The target was a bacterial histidine kinase: MATILIVEDNEKNMKLVRDILQHDGHVTLEATTGGEGLRLVAAARPDLVLLDIQLPDMDGIAVLRGIRANPALDATPVLAVSASVMPDERLKVVDSGFDALITKPIQLRQFRETVRRFLHKGRDRTDGTDSQDPPPHTP

The starting design was an 81-residue minibinder: DLSDKVIKKLAKKYAGKPSFLDDLEDLFDNGKIIMDGKPLSLEDQNYLLQIFLDVGLDRISEKEFEKTMRRFVKEYKKRNQ

Folding the sequences together gives this model.
Amino acid sequence: MATILIVEDNEKNMKLVRDILQHDGHVTLEATTGGEGLRLVAAARPDLVLLDIQLPDMDGIAVLRGIRANPALDATPVLAVSASVMPDERLKVVDSGFDALITKPIQLRQFRETVRRFLHKGRDRTDGTDSQDPPPHTP
Amino acid sequence: DLSDKVIKKLAKKYAGKPSFLDDLEDLFDNGKIIMDGKPLSLEDQNYLLQIFLDVGLDRISEKEFEKTMRRFVKEYKKRNQ
């Protein structure tokens, strides 16, 4: 059982993600704006954040920066959620410090596996040599 | 295919059944819901997934599930004629 913050402005997307996570036994906290998300993450210290990049009041990257500016949240995984999979946008997500990217519409198995992975492993790899993603190609 | 008989079987199988999410993964990822010989798009899968969740969580009745599923099939066939 974990506490997961969902930052999502679309009611249908919020409901789907909420229902999946609650069925898996998690408690969900829900924000429909970036500002609300920042307040909840600071107040509740969730175990994981699902953060839509495209929010009505602010860029999701700005929300991530607010989270990362708080040392108490350094270990908190923040997963980006986006409809866009363009290569330059994927690179921007990785360069901004999100722990992973989840695309919409979701694939149920991949979504559940990704959330489970970051809840068990957090941001850091134990052992330092575990089978994390291999280093990306460096140009 | 989502015939009336299949829809009724799905309604009975999933209504109020708390251990269904693993079954739903199998159902959607293994392409067991096929319309006109094709697997559903991810958008249609997410739409149906919400309907299955709603019936499994007792937010809609078996009869509402059946009605909603029949409506989906009707609209799907109009889109893909």

The site centred on a hydrophobic patch formed by target L16, I20 and L108, beside a loop carrying P105, I106 and Q107. Target K12, K15, D19, H23 and D24 lined one side, and R109 and R112 made a positively charged edge. The binder presented helix 2 to the arginines and H23, and helix 3 to the loop and the region around L16. Structures and outcomes here were computed rather than measured, and each change in binding reflects how a structure prediction model rated that variant's interface.

## Trial 1: L42->P

Binder L42, in helix 3, rested against target P105 and Q107. With proline there, the design was less likely to bind, by the model. P42 kept P105 but lost Q107, probably because its ring reached less far, and it may also have strained the helix.

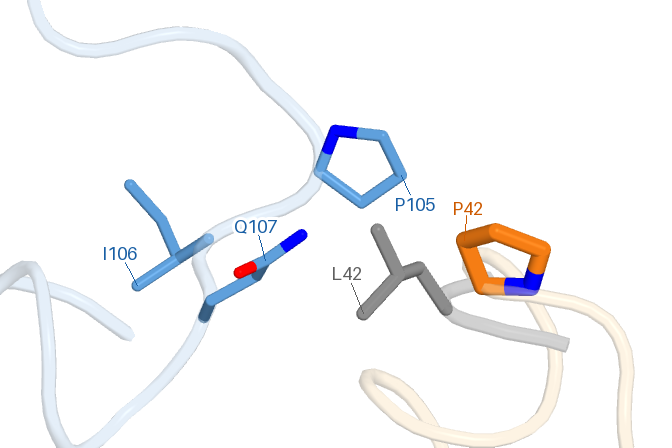
L42->P beside target P105, I106 and Q107, with the old side chain gray, the new one orange and target residues blue. These views use one predicted model apiece and draw its polar contacts as dashes; some don't hold up in repeat predictions, and the text doesn't count them.

## Trial 2: F20->L + L49->R

Binder F20, in helix 2, lay against target H23, while L49, in helix 3, contacted target L16 and L108. The model judged this variant far less likely to bind and could not place it reliably. Burying arginine's charge in the hydrophobic patch was a plausible cause, although the replacements were not tested separately.

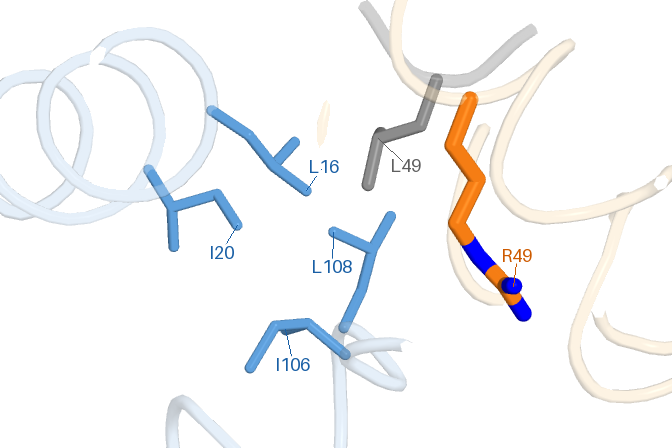
L49->R with target L16, I20, I106 and L108.

## Trial 3: E25->W

Binder E25, in helix 2, lay against target L108, R109 and R112 and formed salt bridges with both arginines. Tryptophan lowered the predicted likelihood of binding. It contacted target I20, H23, L108 and R112, but the salt bridges disappeared and binder L21 lost I20, L108 and R112. The ring seemed largely to take over a neighbour's surface, with nothing to repay the lost charge pairs.

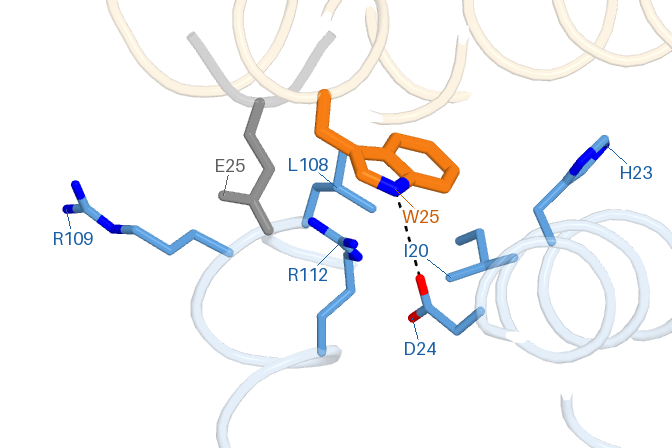
E25->W among target I20, H23, L108, R109 and R112.

## Trial 4: D54->Q

Binder D54, in helix 3, formed a salt bridge with target K15 while sitting near the like charge of target D19. The neutral replacement came out less likely to bind in the model. Q54 only grazed K15, suggesting that the salt bridge was worth more than any relief from repulsion.

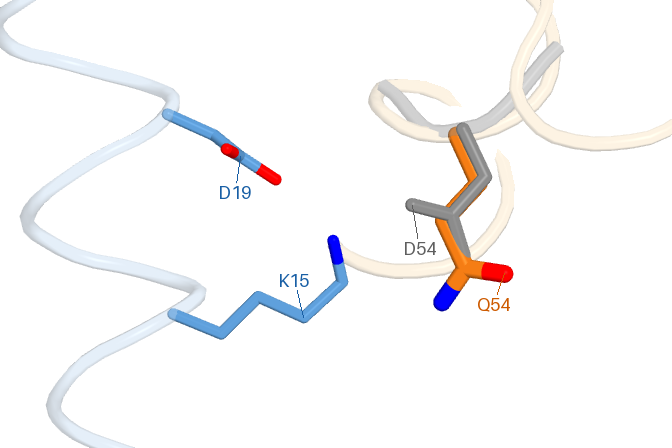
D54->Q near target K15 and D19.

## Trial 5: E43->K + N46->D

In helix 3, binder E43 touched target P105, while N46 contacted target L16 and P105 and hydrogen-bonded to the backbone of I106. Predicted binding became far less likely, and no dependable pose emerged. Aspartate lacks asparagine's side-chain hydrogen bond donor, which may have mattered, but the charge reversal at position 43 could also have contributed.

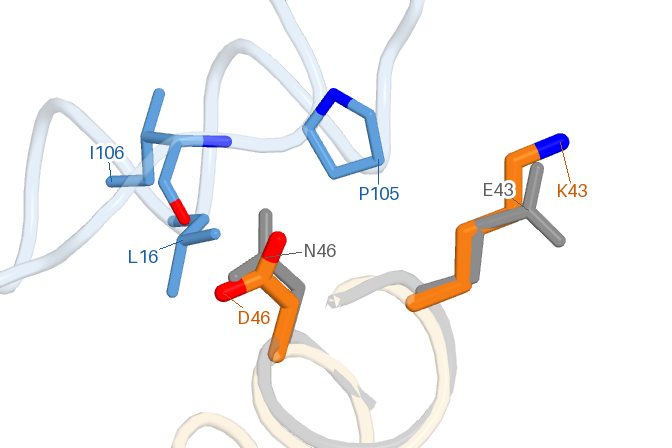
E43->K + N46->D laid onto the earlier design's pose, with target L16, P105 and I106.

## Trial 6: L21->N

Binder L21, in helix 2, nestled among target I20, H23, L108 and R112. By the model, asparagine left the design less likely to bind. N21 still touched H23 and R112 and made hydrogen bonds to target D24 and the I20 backbone. These apparently did not make up for the lost hydrophobic packing.

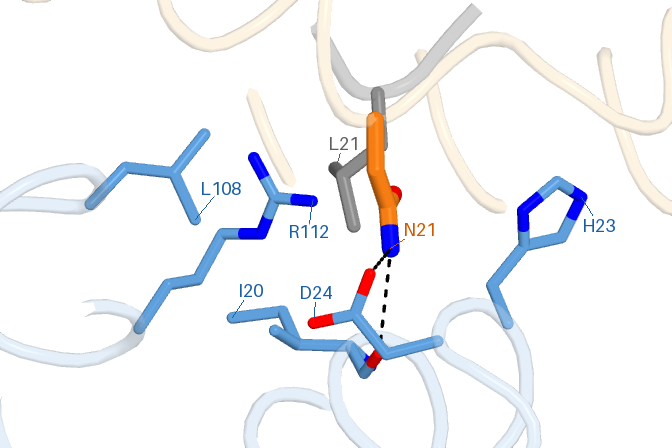
L21->N among target I20, H23, D24, L108 and R112.

## Trial 7: E43->N + L49->A

Binder E43 touched target P105, and L49 spanned target L16 and L108. The model found this pair about as likely to bind as the running best, and it was not kept. N43 retained P105, while A49 only brushed L16. A large side chain at 49 thus seemed dispensable, unless N43 masked its loss.

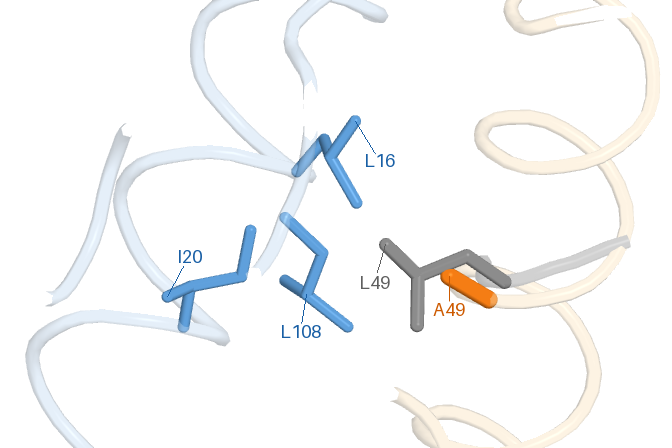
L49->A facing target L16, I20 and L108.

## Trial 8: L42->R

Arginine replaced the binder leucine that lay on target P105 and Q107. The modelled chance of binding fell. R42 touched only P105, as proline had, so a long, charged side chain probably fitted this loop less well than leucine.

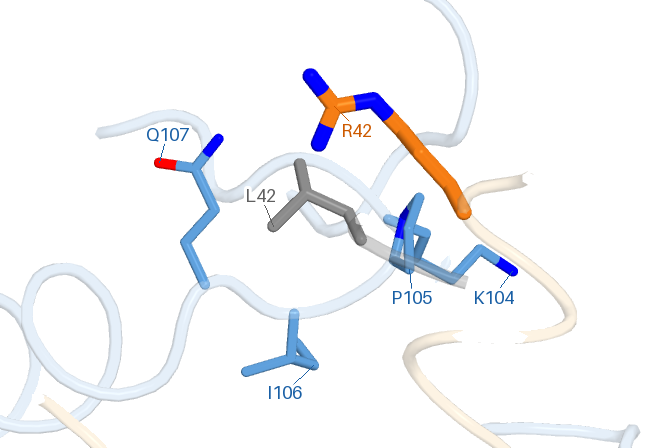
L42->R beside target K104, P105, I106 and Q107.

## Trial 9: E25->F

Phenylalanine replaced binder E25, which touched target L108 and paired with R109 and R112. The predicted likelihood of binding was essentially unchanged, leaving the starting design as the running best. F25 contacted the same target residues as tryptophan had and cost binder L21 the same contacts. This time, however, binder D22 gained a hydrogen bond to target H23, and binder D29 reached target L108 and paired with R112, perhaps offsetting the losses.

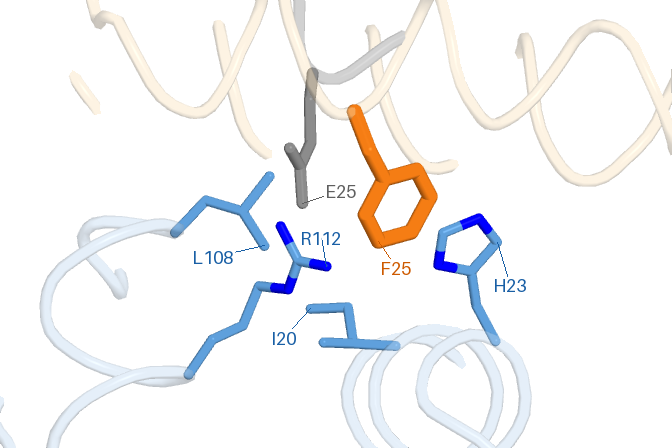
E25->F with the old binder laid onto the new pose, near target I20, H23, L108 and R112.

## Trial 10: D58->K

Binder D58 sat in the loop after helix 3, with no lasting target contact. Lysine made the design more likely to bind, by the model, and this became the running best. K58 had no consistent partner either, so contacts did not explain the gain. A positive charge may have better suited a surface bearing target D19 and D24.

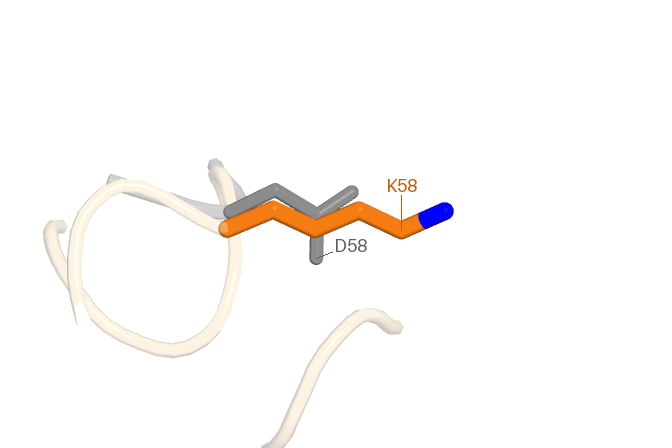
D58->K, with no target residue close enough to be drawn.

## Trial 11: F20->A + K32->L

In the running best, binder F20 hydrogen-bonded through its backbone to target H23, while binder K32, in a loop, had no regular target partner. The model rated the variant more likely to bind, and both replacements were carried forward. A20 scarcely met H23 and L32 made no stable contact, so the gain had no clear explanation and could be credited to neither alone.

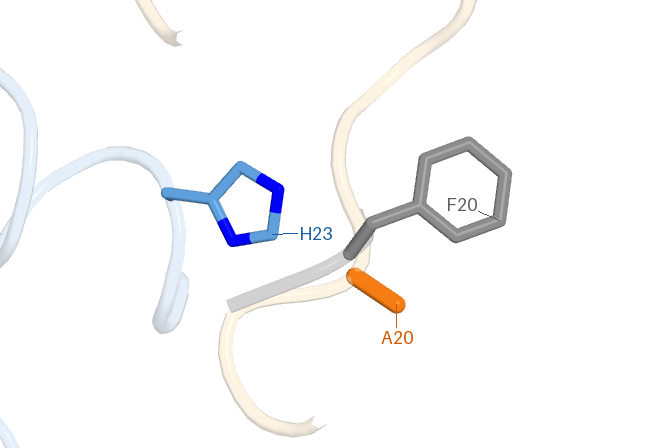
F20->A beside target H23.

## Trial 12: L24->Y

Binder L24, in helix 2, only skimmed target L108. With tyrosine, predicted binding was about as likely as before, and leucine stayed. Y24 also just skimmed L108, so its bulk seemed to add little, although binder L49 gained contact with target I20.

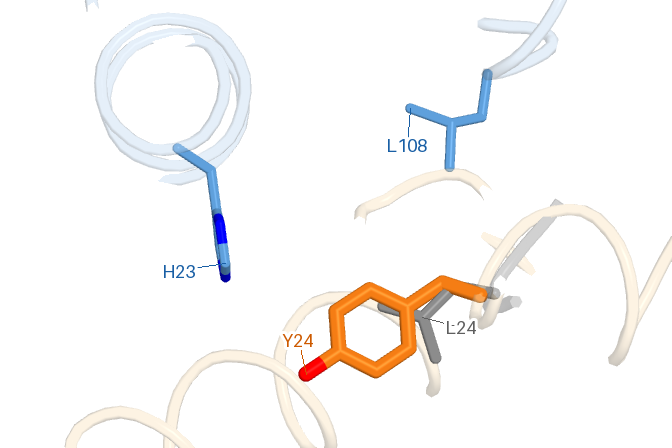
L24->Y near target H23 and L108.

## Trial 13: Q50->W + L53->N

In helix 3, binder Q50 lay against target K15 and L16 and hydrogen-bonded to D19 and the L16 backbone. Binder L53 lightly touched target L16, D19 and I20. Together the replacements made binding far less likely in the model. W50 contacted target K12 and K15 without either hydrogen bond, N53 bonded to D19, and binder E25 lost its packing against target R112. Losing glutamine's bonds and leucine's hydrophobic surface could both have hurt.

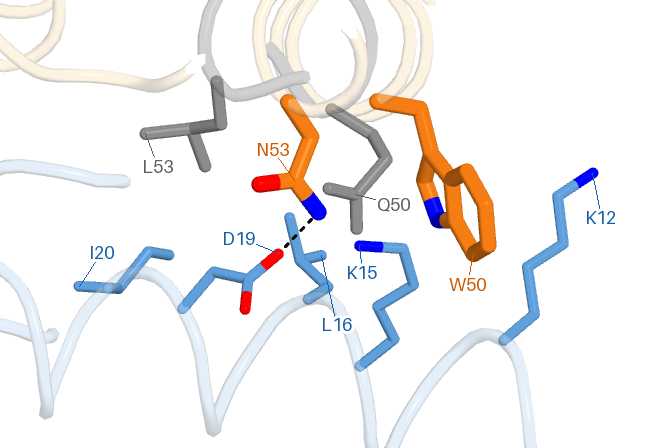
Q50->W + L53->N with target K12, K15, L16, D19 and I20.

## Trial 14: D22->E + D54->E

Binder D22, in helix 2, paired with target R112, and binder D54 with target K15. Lengthening both gave a design the model considered less likely to bind. Both salt bridges survived, and E54 remained near target D19, leaving no explanation in the contacts. Glutamate's extra flexibility may have carried a cost at either position.

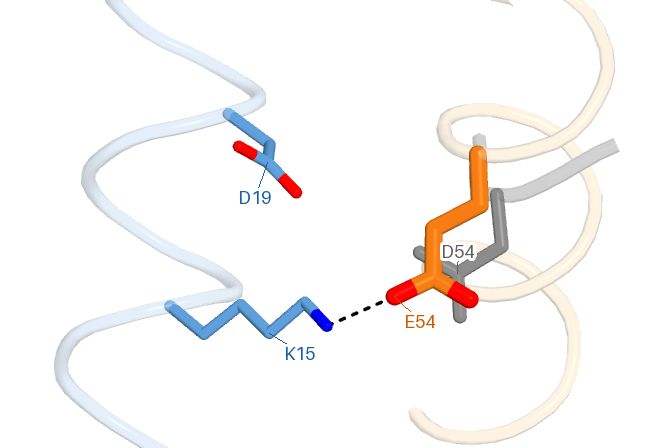
D54->E near target K15 and D19.

## Trial 15: Q50->M

Binder Q50, with its hydrogen bonds to target L16 and D19, was now replaced alone. The methionine variant was predicted to be less likely to bind. M50 leaned on target K12 and L16 but, like tryptophan, made neither bond, which pointed to the amide as glutamine's useful feature.

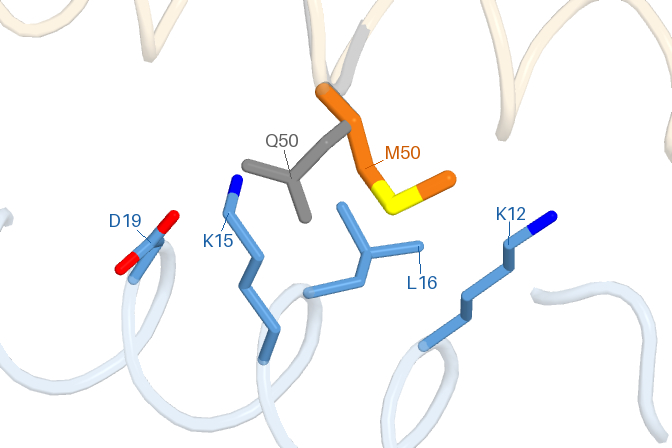
Q50->M with target K12, K15, L16 and D19.

## Trial 16: L42->M

Methionine took the place of binder L42 against target P105 and Q107. Binding became less likely, according to the model. M42 kept both contacts, so reaching Q107 was not sufficient. Taken with proline and arginine, this suggested a preference for leucine's branched shape.

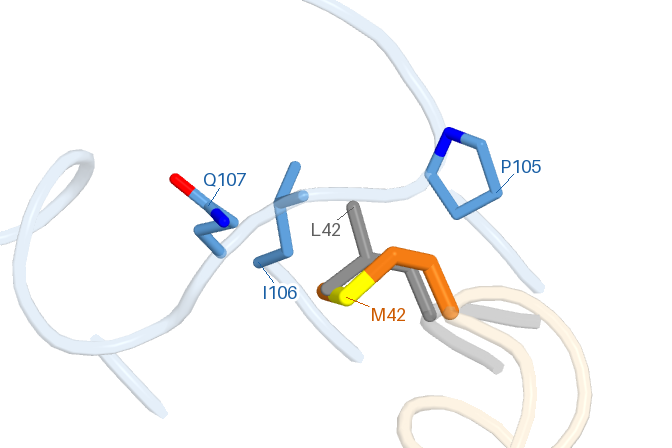
L42->M beside target P105, I106 and Q107.

## Trial 17: V55->S

Binder V55, in helix 3, had no persistent target contact. Serine raised the modelled likelihood of binding and joined the running best. S55 had no target partner either, but binder F28, L49 and L53 gained packing against target L108, I20 and D19, respectively. Binder R59 lost both its salt bridge to target D19 and its unfavorable closeness to K15. The benefit was probably indirect, through a resettling of the interface.

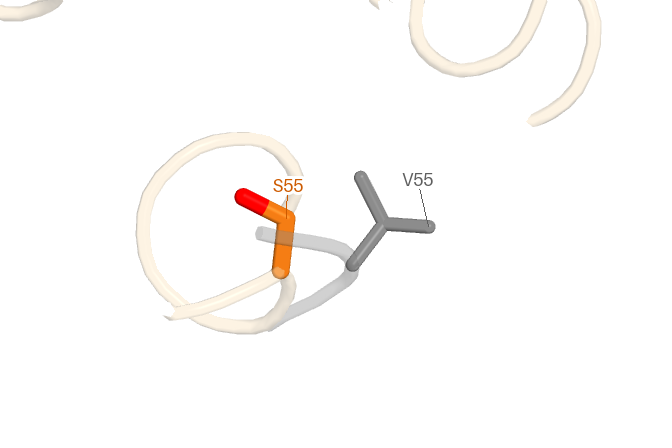
V55->S, with no target residue near enough to be shown.

## Trial 18: K58->D

By now binder K58 rested against target H23 and hydrogen-bonded to its backbone. Restoring aspartate made the design less likely to bind, by the model, so lysine stayed. D58 met H23 only through a hydrogen bond from its own backbone, although binder N46 gained packing against target I106. Lysine's reach, its charge or both probably accounted for the preference.

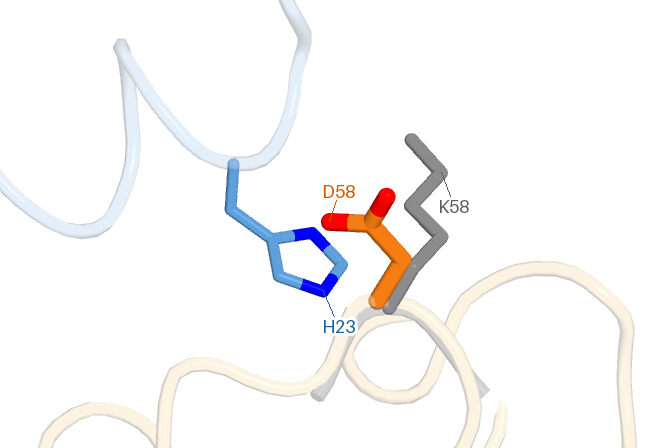
K58->D beside target H23.

## Trial 19: D22->F

Binder D22 formed a salt bridge with target R112. The model put the phenylalanine variant at a far lower likelihood of binding, and it was dropped. F22 hardly reached R112, and binder K58 lost its contacts with target H23. Removing the charge pair may therefore have unsettled the interface more widely.

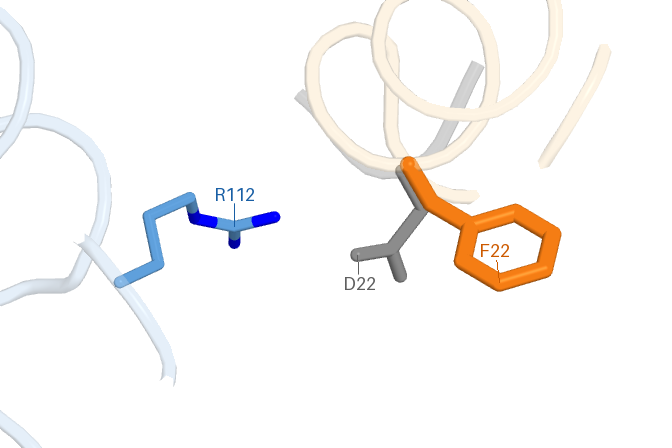
D22->F beside target R112.

## The final design

The overall best carried F20->A + K32->L + V55->S + D58->K: DLSDKVIKKLAKKYAGKPSALDDLEDLFDNGLIIMDGKPLSLEDQNYLLQIFLDSGLKRISEKEFEKTMRRFVKEYKKRNQ

By the model, it was far more likely to bind than the starting design, and its interface was predicted with confidence.

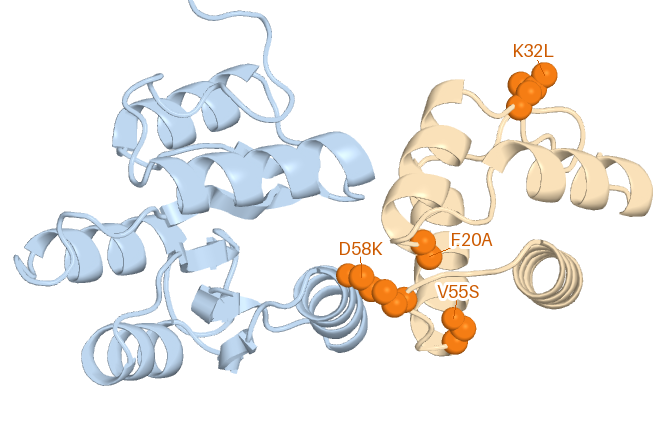
The whole final complex, with the target pale blue, the binder pale orange and side chains that differ from the start as orange spheres.

The predictions favored a hydrophobic centre, with binder L21, F28, L49 and L53 covering target L16, I20 and L108, and leucine at binder position 42 against target P105 and Q107. Beside that centre they favored amides: binder Q50 bonding to target D19 and the L16 backbone and, less certainly, binder N46 bonding to the target I106 backbone.

At the rim, the preferred design set binder D22, E25, D26 and D29 against target R109 and R112, binder D54 against target K15, and binder K58 against target H23. The predicted gains came from positions at or beyond the edge of the starting interface, while no replacement of a main contact helped.

The predictions argued against making binder position 21 polar, removing the amide at 50 or the acid at 22 or 54, and probably against putting a charge at 46 or 49. Aromatic bulk at the interface was at best neutral, so the model favored keeping the established polar pairs and adjusting the residues around them.